Q: The target is a thioredoxin family protein from an unclassified Oxalobacteraceae bacterium, with the sequence MSILTLNADTLPRLQQWLRSDDLLVACLCAAWCDVCRDYRPQFEELAALHPDKHFLWIDIEDQSDLLGDIDVENFPTLLIQRSAHVAFFGSVQPGMQLADRLVQAQAALSGEELARMASSHAHEQQFHLRRRLDDAAA

The starting minibinder is DEERREELEKKLKKLLEYIVEKYFGDYSEEVREEVRKELKKIAREFLEENSENLEHMSPNQYQLRMWREFKKYIKKVKK

Co-folded model of the target and the binder:
């Protein structure tokens, strides 16, 4: 499956993904950003290499209510989460190879390793998309 | 660095026109011109306040920060 672009029509599919423990990789970008436009095909290619994982494209302008106070400082920014934990949040250099290594590294963590890393990055746990969706619905 | 400033100005101009079309496209040209004037004022003030940071930020980082300033204006105006 290729990437999912988040909007009102695709939101139910994201909610379905969030019920699983599968690794989810979200790219936070903006339509007005040339780097983002160039990165999207690379992100689609990355998703094709990982058909067992979920790949999400989030436009920060369209989804500003969902993202709230998440401080995106550069593009592209990746949010990688697995189970109840945010495994990675940060800007990355554009390029499929770097993102692929990052995805594989996060997927290789044991549940115990993931929990330890998540506790040392407690601030980023608020970025978990299930939490953000629950807050936006309230 | 004149080339960097010119590139930044081009990116900010593109962002400004994107905002006008997206959020004010259904409005009269008179309203859209007023919005352009306000957005240009915001951009000038931002660039003056951040001129020393130019060498330490990419044009994309400046666009993102400018977009945040434009969003504050849009939120205030459209309530």
């Amino acid at each position: 499956m290729s990437i999912l672009t988040l909007n009102a029509d695709t939101l139910p599919r994201l909610q379905q993904w969030l019920r699983s423990d599968d690794l989810l990789v979200a790219c936070l970008c903006a339509a007005w950003c040339d780097v983002c436009r160039d990165y999207r095909p690379q992100f689609e290619e990355l998703a094709a290499l990982h058909p067992d994982k979920h790949f999400l494209w989030i436009d920060i302008e369209d989804q500003s209510d969902l993202l709230g106070d998440i401080d995106v400082e550069n593009f592209p920014t990746l949010l990688i989460q697995r189970s109840a934990h945010v495994a990675f949040f940060g800007s990355v250099q554009p390029g499929m190879q770097l993102a692929d290594r990052l995805v594989q590294a996060q997927a290789a963590l044991s549940g115990e390793e993931l929990a330890r890393m998540a506790s040392s990055h407690a601030h980023e746990q608020q970025f978990h998309l299930r939490r953000r969706l629950d807050d936006a619905a309230a | 660095d004149e080339e960097r400033r010119e590139e930044l100005e081009k990116k900010l101009k593109k962002l400004l026109e994107y905002i006008v079309e997206k959020y004010f496209g259904d409005y009269s040209e008179e309203v859209r011109e007023e919005v352009r004037k306000e957005l240009k004022k915001i951009a000038r003030e931002f660039l003056e306040e951040n001129s020393e940071n130019l060498e330490h930020m990419s044009p994309n980082q400046y666009q993102l920060r400018m977009w945040r300033e434009f969003k504050k204006y849009i939120k205030k105006v459209k309530k």

A: All structures and outcomes here are computed predictions, and no affinity has been measured.

Q: In the binder's third helix, Gln63 touches the target's Trp32, while Leu64 rests against its Trp32, Val72, Glu73 and Phe75. Is Q63M+L64I predicted to bind worse?

A: No, about equally, so the starting design stays. Met63 still touches Trp32, and Ile64 meets the target's Asn74 and Phe75 instead of leucine's broader set of neighbours. The pair seems to rearrange the packing without improving it.

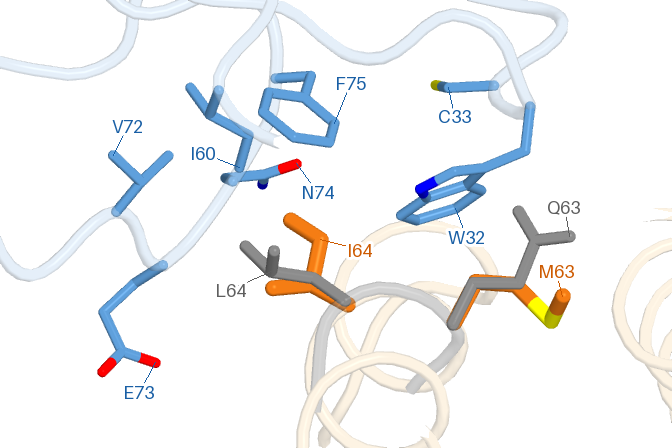
Q63M+L64I near the target's Trp32 and Phe75, with old side chains gray, new ones orange and target residues blue. Each close-up shows one of several predicted models, with close polar atoms joined by dashes; only those that persist from model to model count as bonds in the text.

Q: The binder's Arg68, in the same helix, forms a salt bridge with the target's Asp71 and a hydrogen bond to its Val72 backbone. Does R68K weaken the predicted interaction?

A: No, it tightens, making this the best design so far. Lys68 keeps both interactions, so the contacts don't explain the gain.

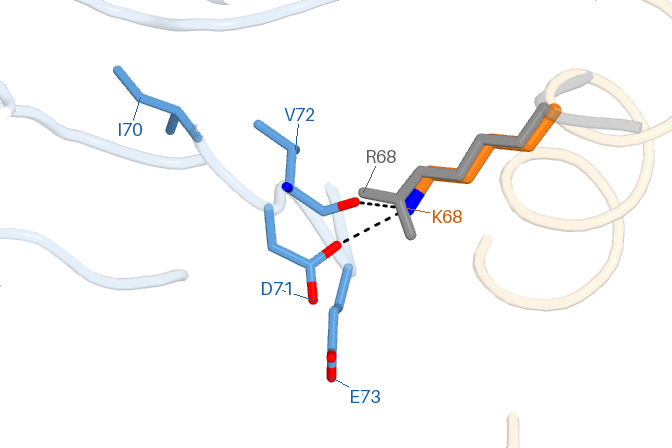
R68K beside the target's Asp71 and Val72.

Q: Tyr18, in the binder's first helix, touches the target's Trp32 and Glu61 and hydrogen-bonds to the latter. Leu64 lies against the target's Trp32 and Val72 through Phe75. Would Y18F+L64M hold on more firmly in the model?

A: No, less firmly, and the pair is dropped. Phe18 adds contact with the target's Ala31 but has no hydroxyl for Glu61, and Met64 loses the target's Glu73 and Asn74. The binder's Trp67 gains a hydrogen bond to Glu61, while its Lys22 loses a salt bridge there. Either edit could be responsible.

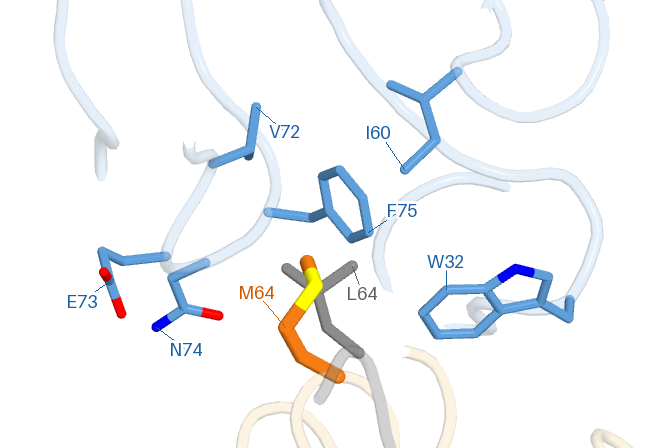
L64M among the target's Trp32, Val72 and Phe75.

Q: The binder's Lys14, in helix one, pairs with the target's Asp34 but sits near its positive Arg37. Leu64 touches the same patch as before. Is K14E+L64I expected to at least match the best design so far?

A: No, it falls short. Glu14 replaces a salt bridge with a negative charge beside Asp34, and Ile64 reaches only the target's Asn74 and Phe75. Repulsion is a plausible cause, though the edits aren't separated.

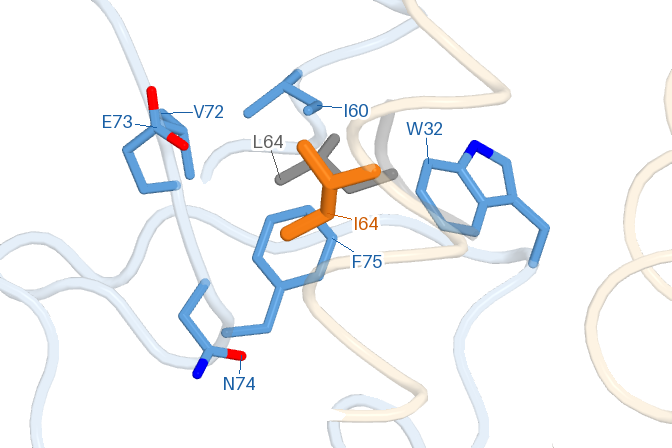
L64I near the target's Asn74 and Phe75.

Q: In the binder's first helix, Ile19 has no steady target contact, and Tyr23 touches and hydrogen-bonds to the target's Glu61. Does I19L+Y23R hurt or help predicted binding?

A: It helps, and both edits carry forward. Leu19 grazes Glu61, while Arg23 forms a salt bridge with it and a hydrogen bond to its backbone. The binder's Tyr18 shifts from Glu61 to the target's Ala31, and its Lys22 loses the Glu61 bridge. New hydrogen bonds link the binder's Trp67 to Glu61 and its Gln63 to the target's Trp32 backbone. A positive side chain probably suits this acidic spot, but the credit belongs to the pair.

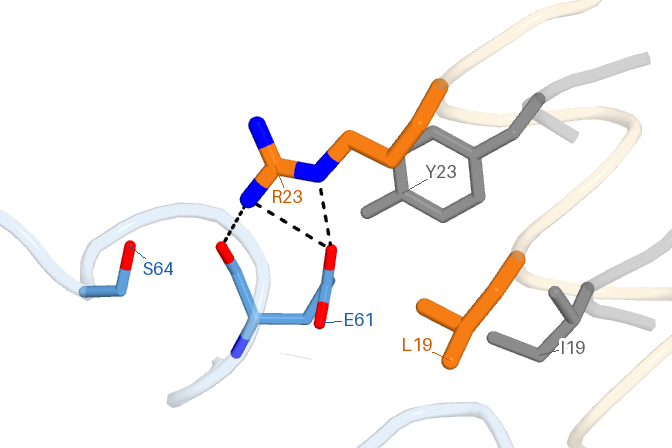
I19L+Y23R beside the target's Glu61 and Ser64.

Q: The binder's Lys11, in helix one, also bridges to the target's Asp34, and Leu64 still lies against its Trp32 and Val72 through Phe75. Is K11A+L64M predicted to bind worse?

A: Yes, worse. Ala11 makes no steady contact. Met64 gains the target's Ile60 but loses Glu73 and Asn74, and the binder's Gln61 also leaves Asn74. The missing charge pair, the altered packing or both may be the cause.

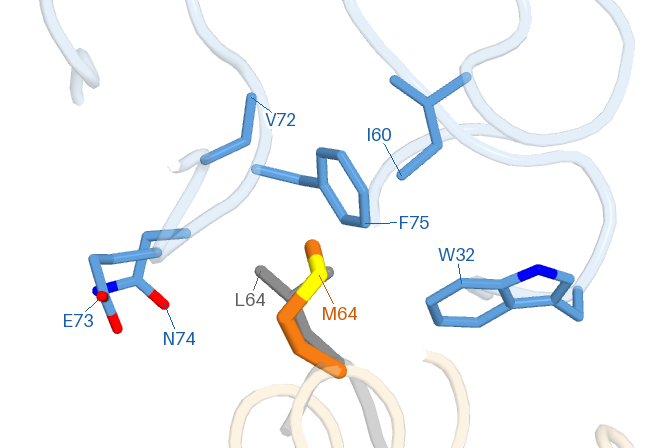
L64M among the target's Trp32, Ile60 and Phe75.

Q: Lys71, in the binder's third helix, only brushes the target's Ser64. Does K71R weaken the modelled interaction?

A: No, it is essentially unaffected, and lysine stays. Arg71 leans against Ser64 and hydrogen-bonds to it, but an extra polar contact may gain little when water can do the same job.

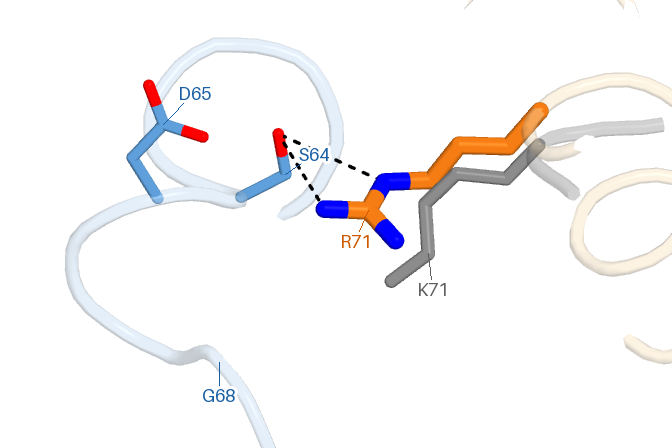
K71R near the target's Ser64 and Asp65.

Q: The binder's Arg23 holds the target's Glu61 by both side chain and backbone, and Leu64 covers its patch around Trp32 and Phe75. Would R23Q+L64Y give a firmer predicted hold?

A: No, a far weaker one. Gln23 hydrogen-bonds to Glu61 but cannot form a salt bridge. Tyr64 reaches the target's Ile60 and Asp71 while leaving Asn74 and Phe75. The binder's Trp67 and Lys68 lose their hydrogen bonds, though its Arg65 gains a bridge to the target's Glu73. Lost charge and a bulky ring could both contribute.

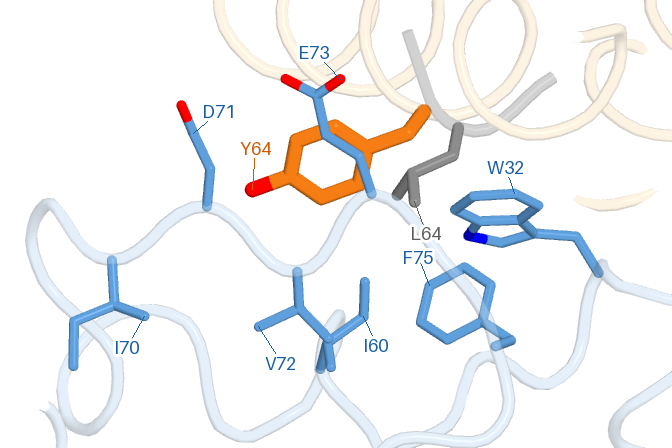
L64Y among the target's Trp32, Asp71 and Val72.

Q: Leu15, in the binder's first helix, rests against the target's Trp32. Is L15R expected to be at least as good as the best design so far?

A: No, it falls far short, and the model finds no reliable binding arrangement. A long, charged side chain is probably a poor substitute for leucine's compact, nonpolar surface against the tryptophan ring.

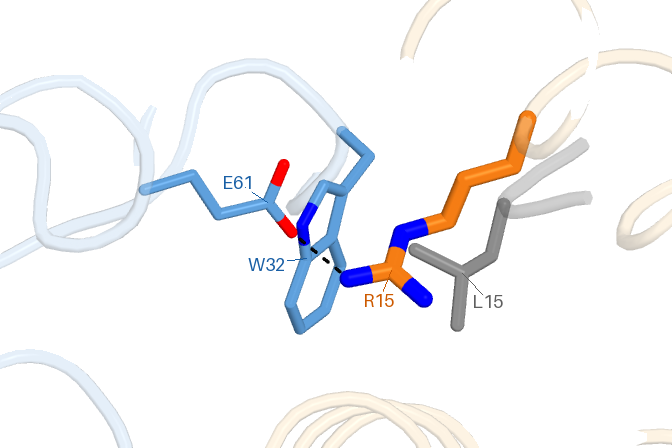
L15R with the target's Trp32 and Glu61.

Q: The binder's Lys11 pairs with the target's Asp34, and Leu64 contacts its Trp32 and Val72 through Phe75. Does K11F+L64D hurt or help predicted binding?

A: It hurts greatly, leaving the binder's placement too uncertain to assign contacts. Phenylalanine cannot form the salt bridge, and aspartate would bring a charge into a largely nonpolar patch near the target's Glu73. Either might disrupt the fit.

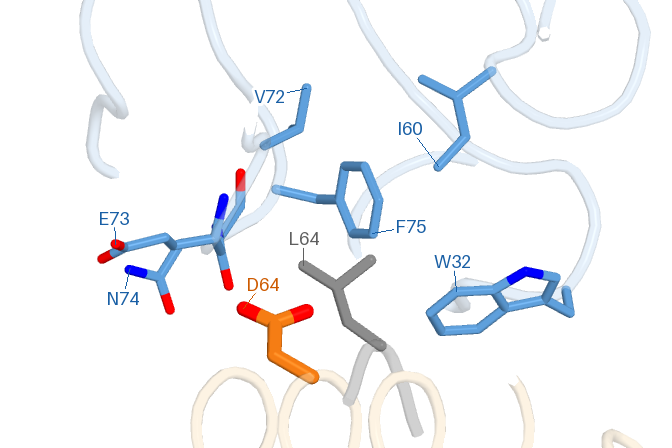
L64D with the target's Trp32, Glu73 and Phe75.

Q: Back at the binder's Leu15, against the target's Trp32, is L15S predicted to bind worse?

A: Yes, far worse, again without a dependable model of the complex. Serine is small and polar, so with the arginine result this suggests that Trp32 needs nonpolar cover here.

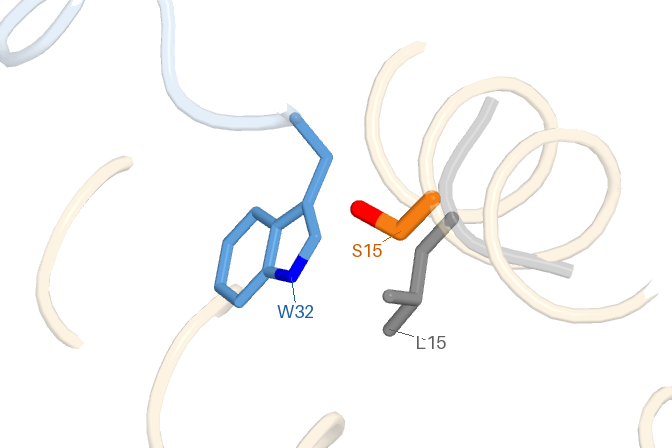
L15S with the target's Trp32.

Q: Asn60, in the binder's third helix, touches the target's Val35. Does N60P weaken the computed interaction?

A: No, it tightens, and this becomes the best design so far. Pro60 contacts the target's Cys33 and Phe75 as well as Val35. Its nonpolar ring probably suits that cluster, and proline is often well tolerated at the start of a helix.

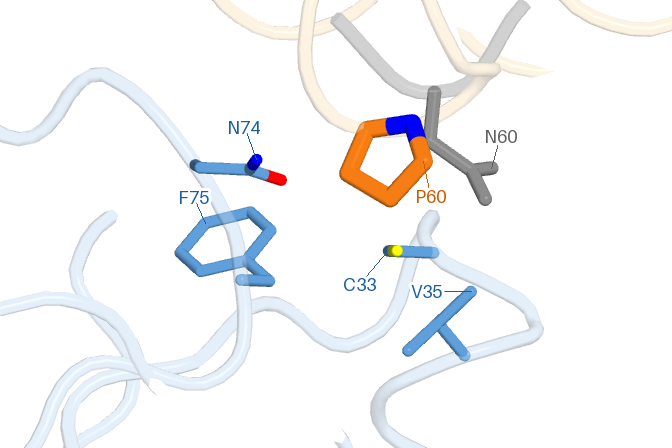
N60P beside the target's Cys33, Val35 and Phe75.

Q: The binder's Leu15 and Trp67 both touch the target's Trp32, and Trp67 also meets its Ile60 and hydrogen-bonds to its Glu61. Would L15F+W67Y hold on more firmly in the model?

A: No, much less firmly. Both new rings touch Trp32, and Tyr67 reaches Ile60 and Glu61, but without the hydrogen bond. The binder's Lys14 loses its bridge to the target's Asp34, and its Arg23 loses the Glu61 backbone. The changed ring sizes may shift the helices, though neither edit is isolated.

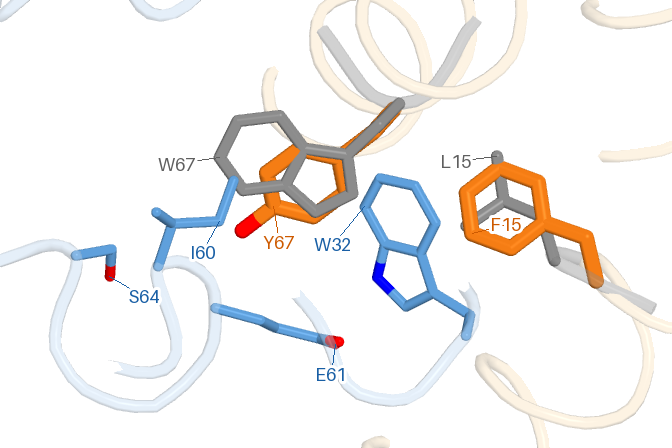
L15F+W67Y around the target's Trp32, Ile60 and Glu61.

Q: With only the binder's Leu15 changed at that Trp32 contact, is L15Y expected to at least match the best design so far?

A: No, it falls well short. Tyr15 still touches the target's Trp32, but the binder's Lys14 parts from the target's Asp34, and its Tyr18 from Ala31. Since smaller, charged and aromatic replacements all fare badly, the site seems to favor leucine's size as well as its nonpolar character.

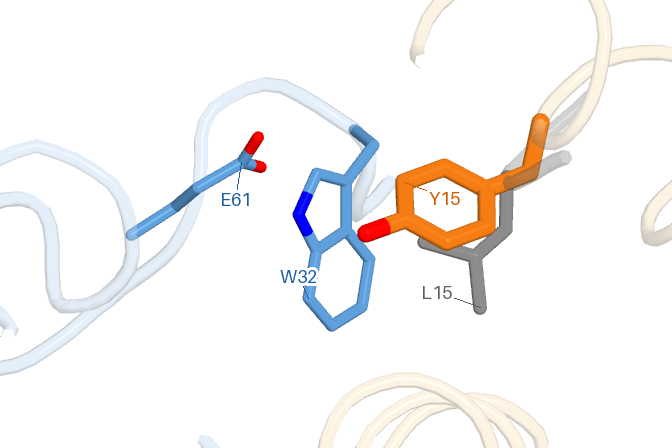
L15Y beside the target's Trp32 and Glu61.

Q: The binder's Tyr18 now lies against the target's Ala31 and Trp32. Does Y18I hurt or help predicted binding?

A: It hurts. Ile18 keeps Trp32 but loses Ala31, and a new bridge from the binder's Lys22 to the target's Asp59 doesn't compensate. A short, branched side chain probably covers this surface less well than tyrosine.

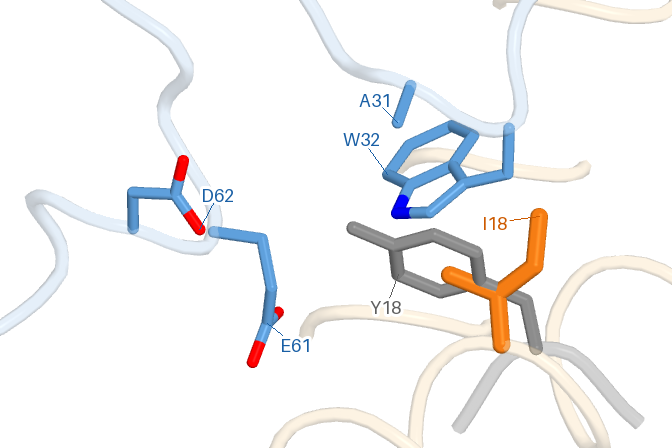
Y18I near the target's Ala31 and Trp32.

Q: The binder's Gln63 touches the target's Trp32 and hydrogen-bonds to its backbone, while Lys71 grazes the target's Glu61 and Ser64. Is Q63D+K71N predicted to bind worse?

A: Yes, far worse. Asp63 touches Trp32 without the hydrogen bond, and Asn71 has no steady contact. The binder's Lys14, Tyr18 and Arg23 each lose an interaction too. Both edits make the binder more negative, which may suit this acidic face poorly.

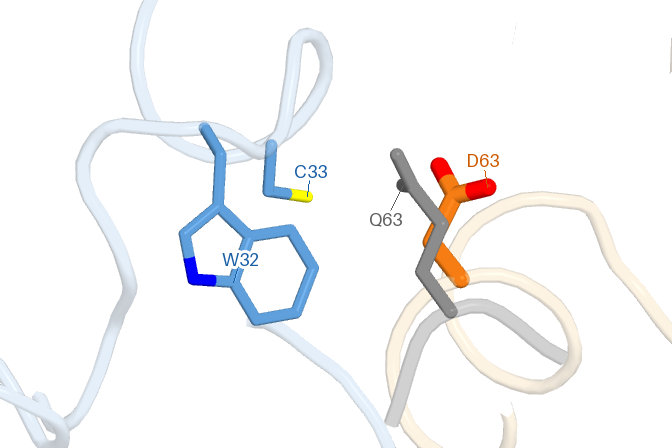
Q63D beside the target's Trp32 and Cys33.

Q: Gly25, in a binder loop, has no steady target contact, and Pro60 sits against the target's Cys33, Val35 and Phe75. Does G25K+P60T weaken the predicted interaction?

A: Yes, it weakens it. Lys25 makes no steady contact either, Thr60 keeps only Phe75, and the binder's Gln63 loses its hydrogen bond. Reduced packing at position 60 is a likely cause, but replacing a loop glycine could also matter.

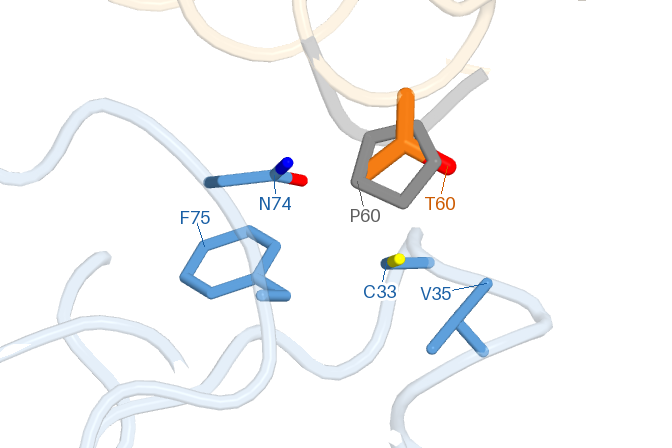
P60T near the target's Cys33, Val35 and Phe75.

Q: The binder's Arg23 has a salt bridge and a backbone hydrogen bond with the target's Glu61. Would R23K give a firmer modelled hold?

A: No, about as firm as before, so arginine stays. Lys23 keeps the salt bridge and loses the backbone bond, suggesting that charge matters more here.

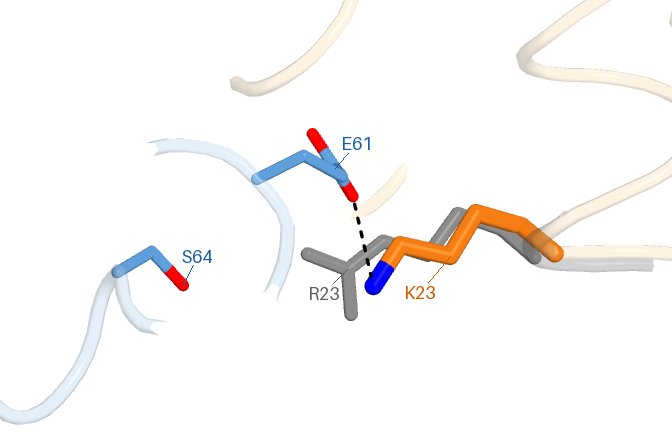
R23K beside the target's Glu61 and Ser64.

Q: The binder's Leu64 touches the target's Trp32 and Val72 through Phe75, and Lys71 skims its Glu61 and Ser64. Is L64I+K71R expected to at least match the best design so far?

A: Yes, and it surpasses it, so both edits are kept. Ile64 gives up Trp32 but keeps Val72 through Phe75, more than it reached in earlier designs. Arg71 rests against Ser64 and hydrogen-bonds to its backbone. K71R alone made no clear difference earlier, so the gain may depend on the pairing or on Pro60, added since.

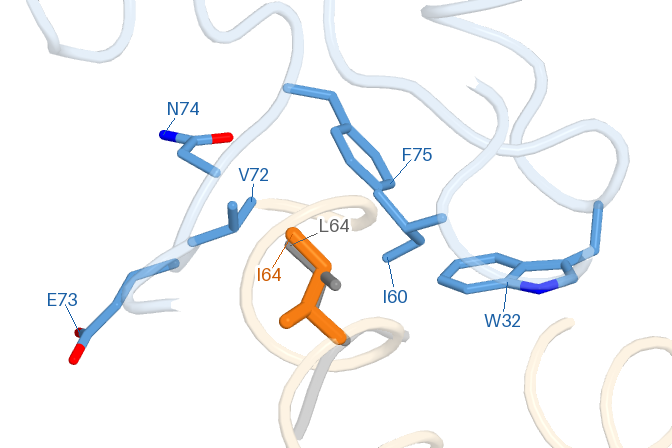
L64I among the target's Val72, Glu73, Asn74 and Phe75.

Q: Which design is best overall?

A: That last one, which is predicted to bind far better than the start. It carries I19L+Y23R+N60P+L64I+R68K+K71R, and its sequence is DEERREELEKKLKKLLEYLVEKRFGDYSEEVREEVRKELKKIAREFLEENSENLEHMSPPQYQIRMWKEFRKYIKKVKK

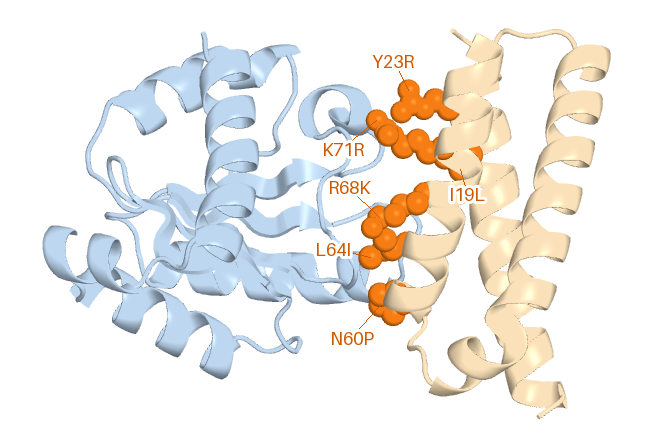
The final complex, with the target pale blue, the binder pale orange and side chains that differ from the start as orange spheres.

Q: What does this target want from a binder?

A: The predictions favor close nonpolar cover for the target's Trp32, supplied by the binder's Leu15, Tyr18 and Trp67, with Gln63 bonding to its backbone. They also favor proline at binder position 60, against the target's Cys33, Val35 and Phe75, and leucine or isoleucine at 64, along its Val72 through Phe75 loop.

Around that core, they favor positive binder side chains: lysines at 11 and 14 near the target's Asp34, arginine or lysine at 23 for its Glu61, lysine at 68 for its Val72 backbone, and arginine at 71 for its Ser64 when paired with Ile64.

They argue most clearly against making binder position 15 polar, charged or bulkier, and against trading Tyr18 for isoleucine. Added acidic residues, methionine or tyrosine at 64, and tyrosine at 67 also look unfavorable, though each appears only alongside another edit.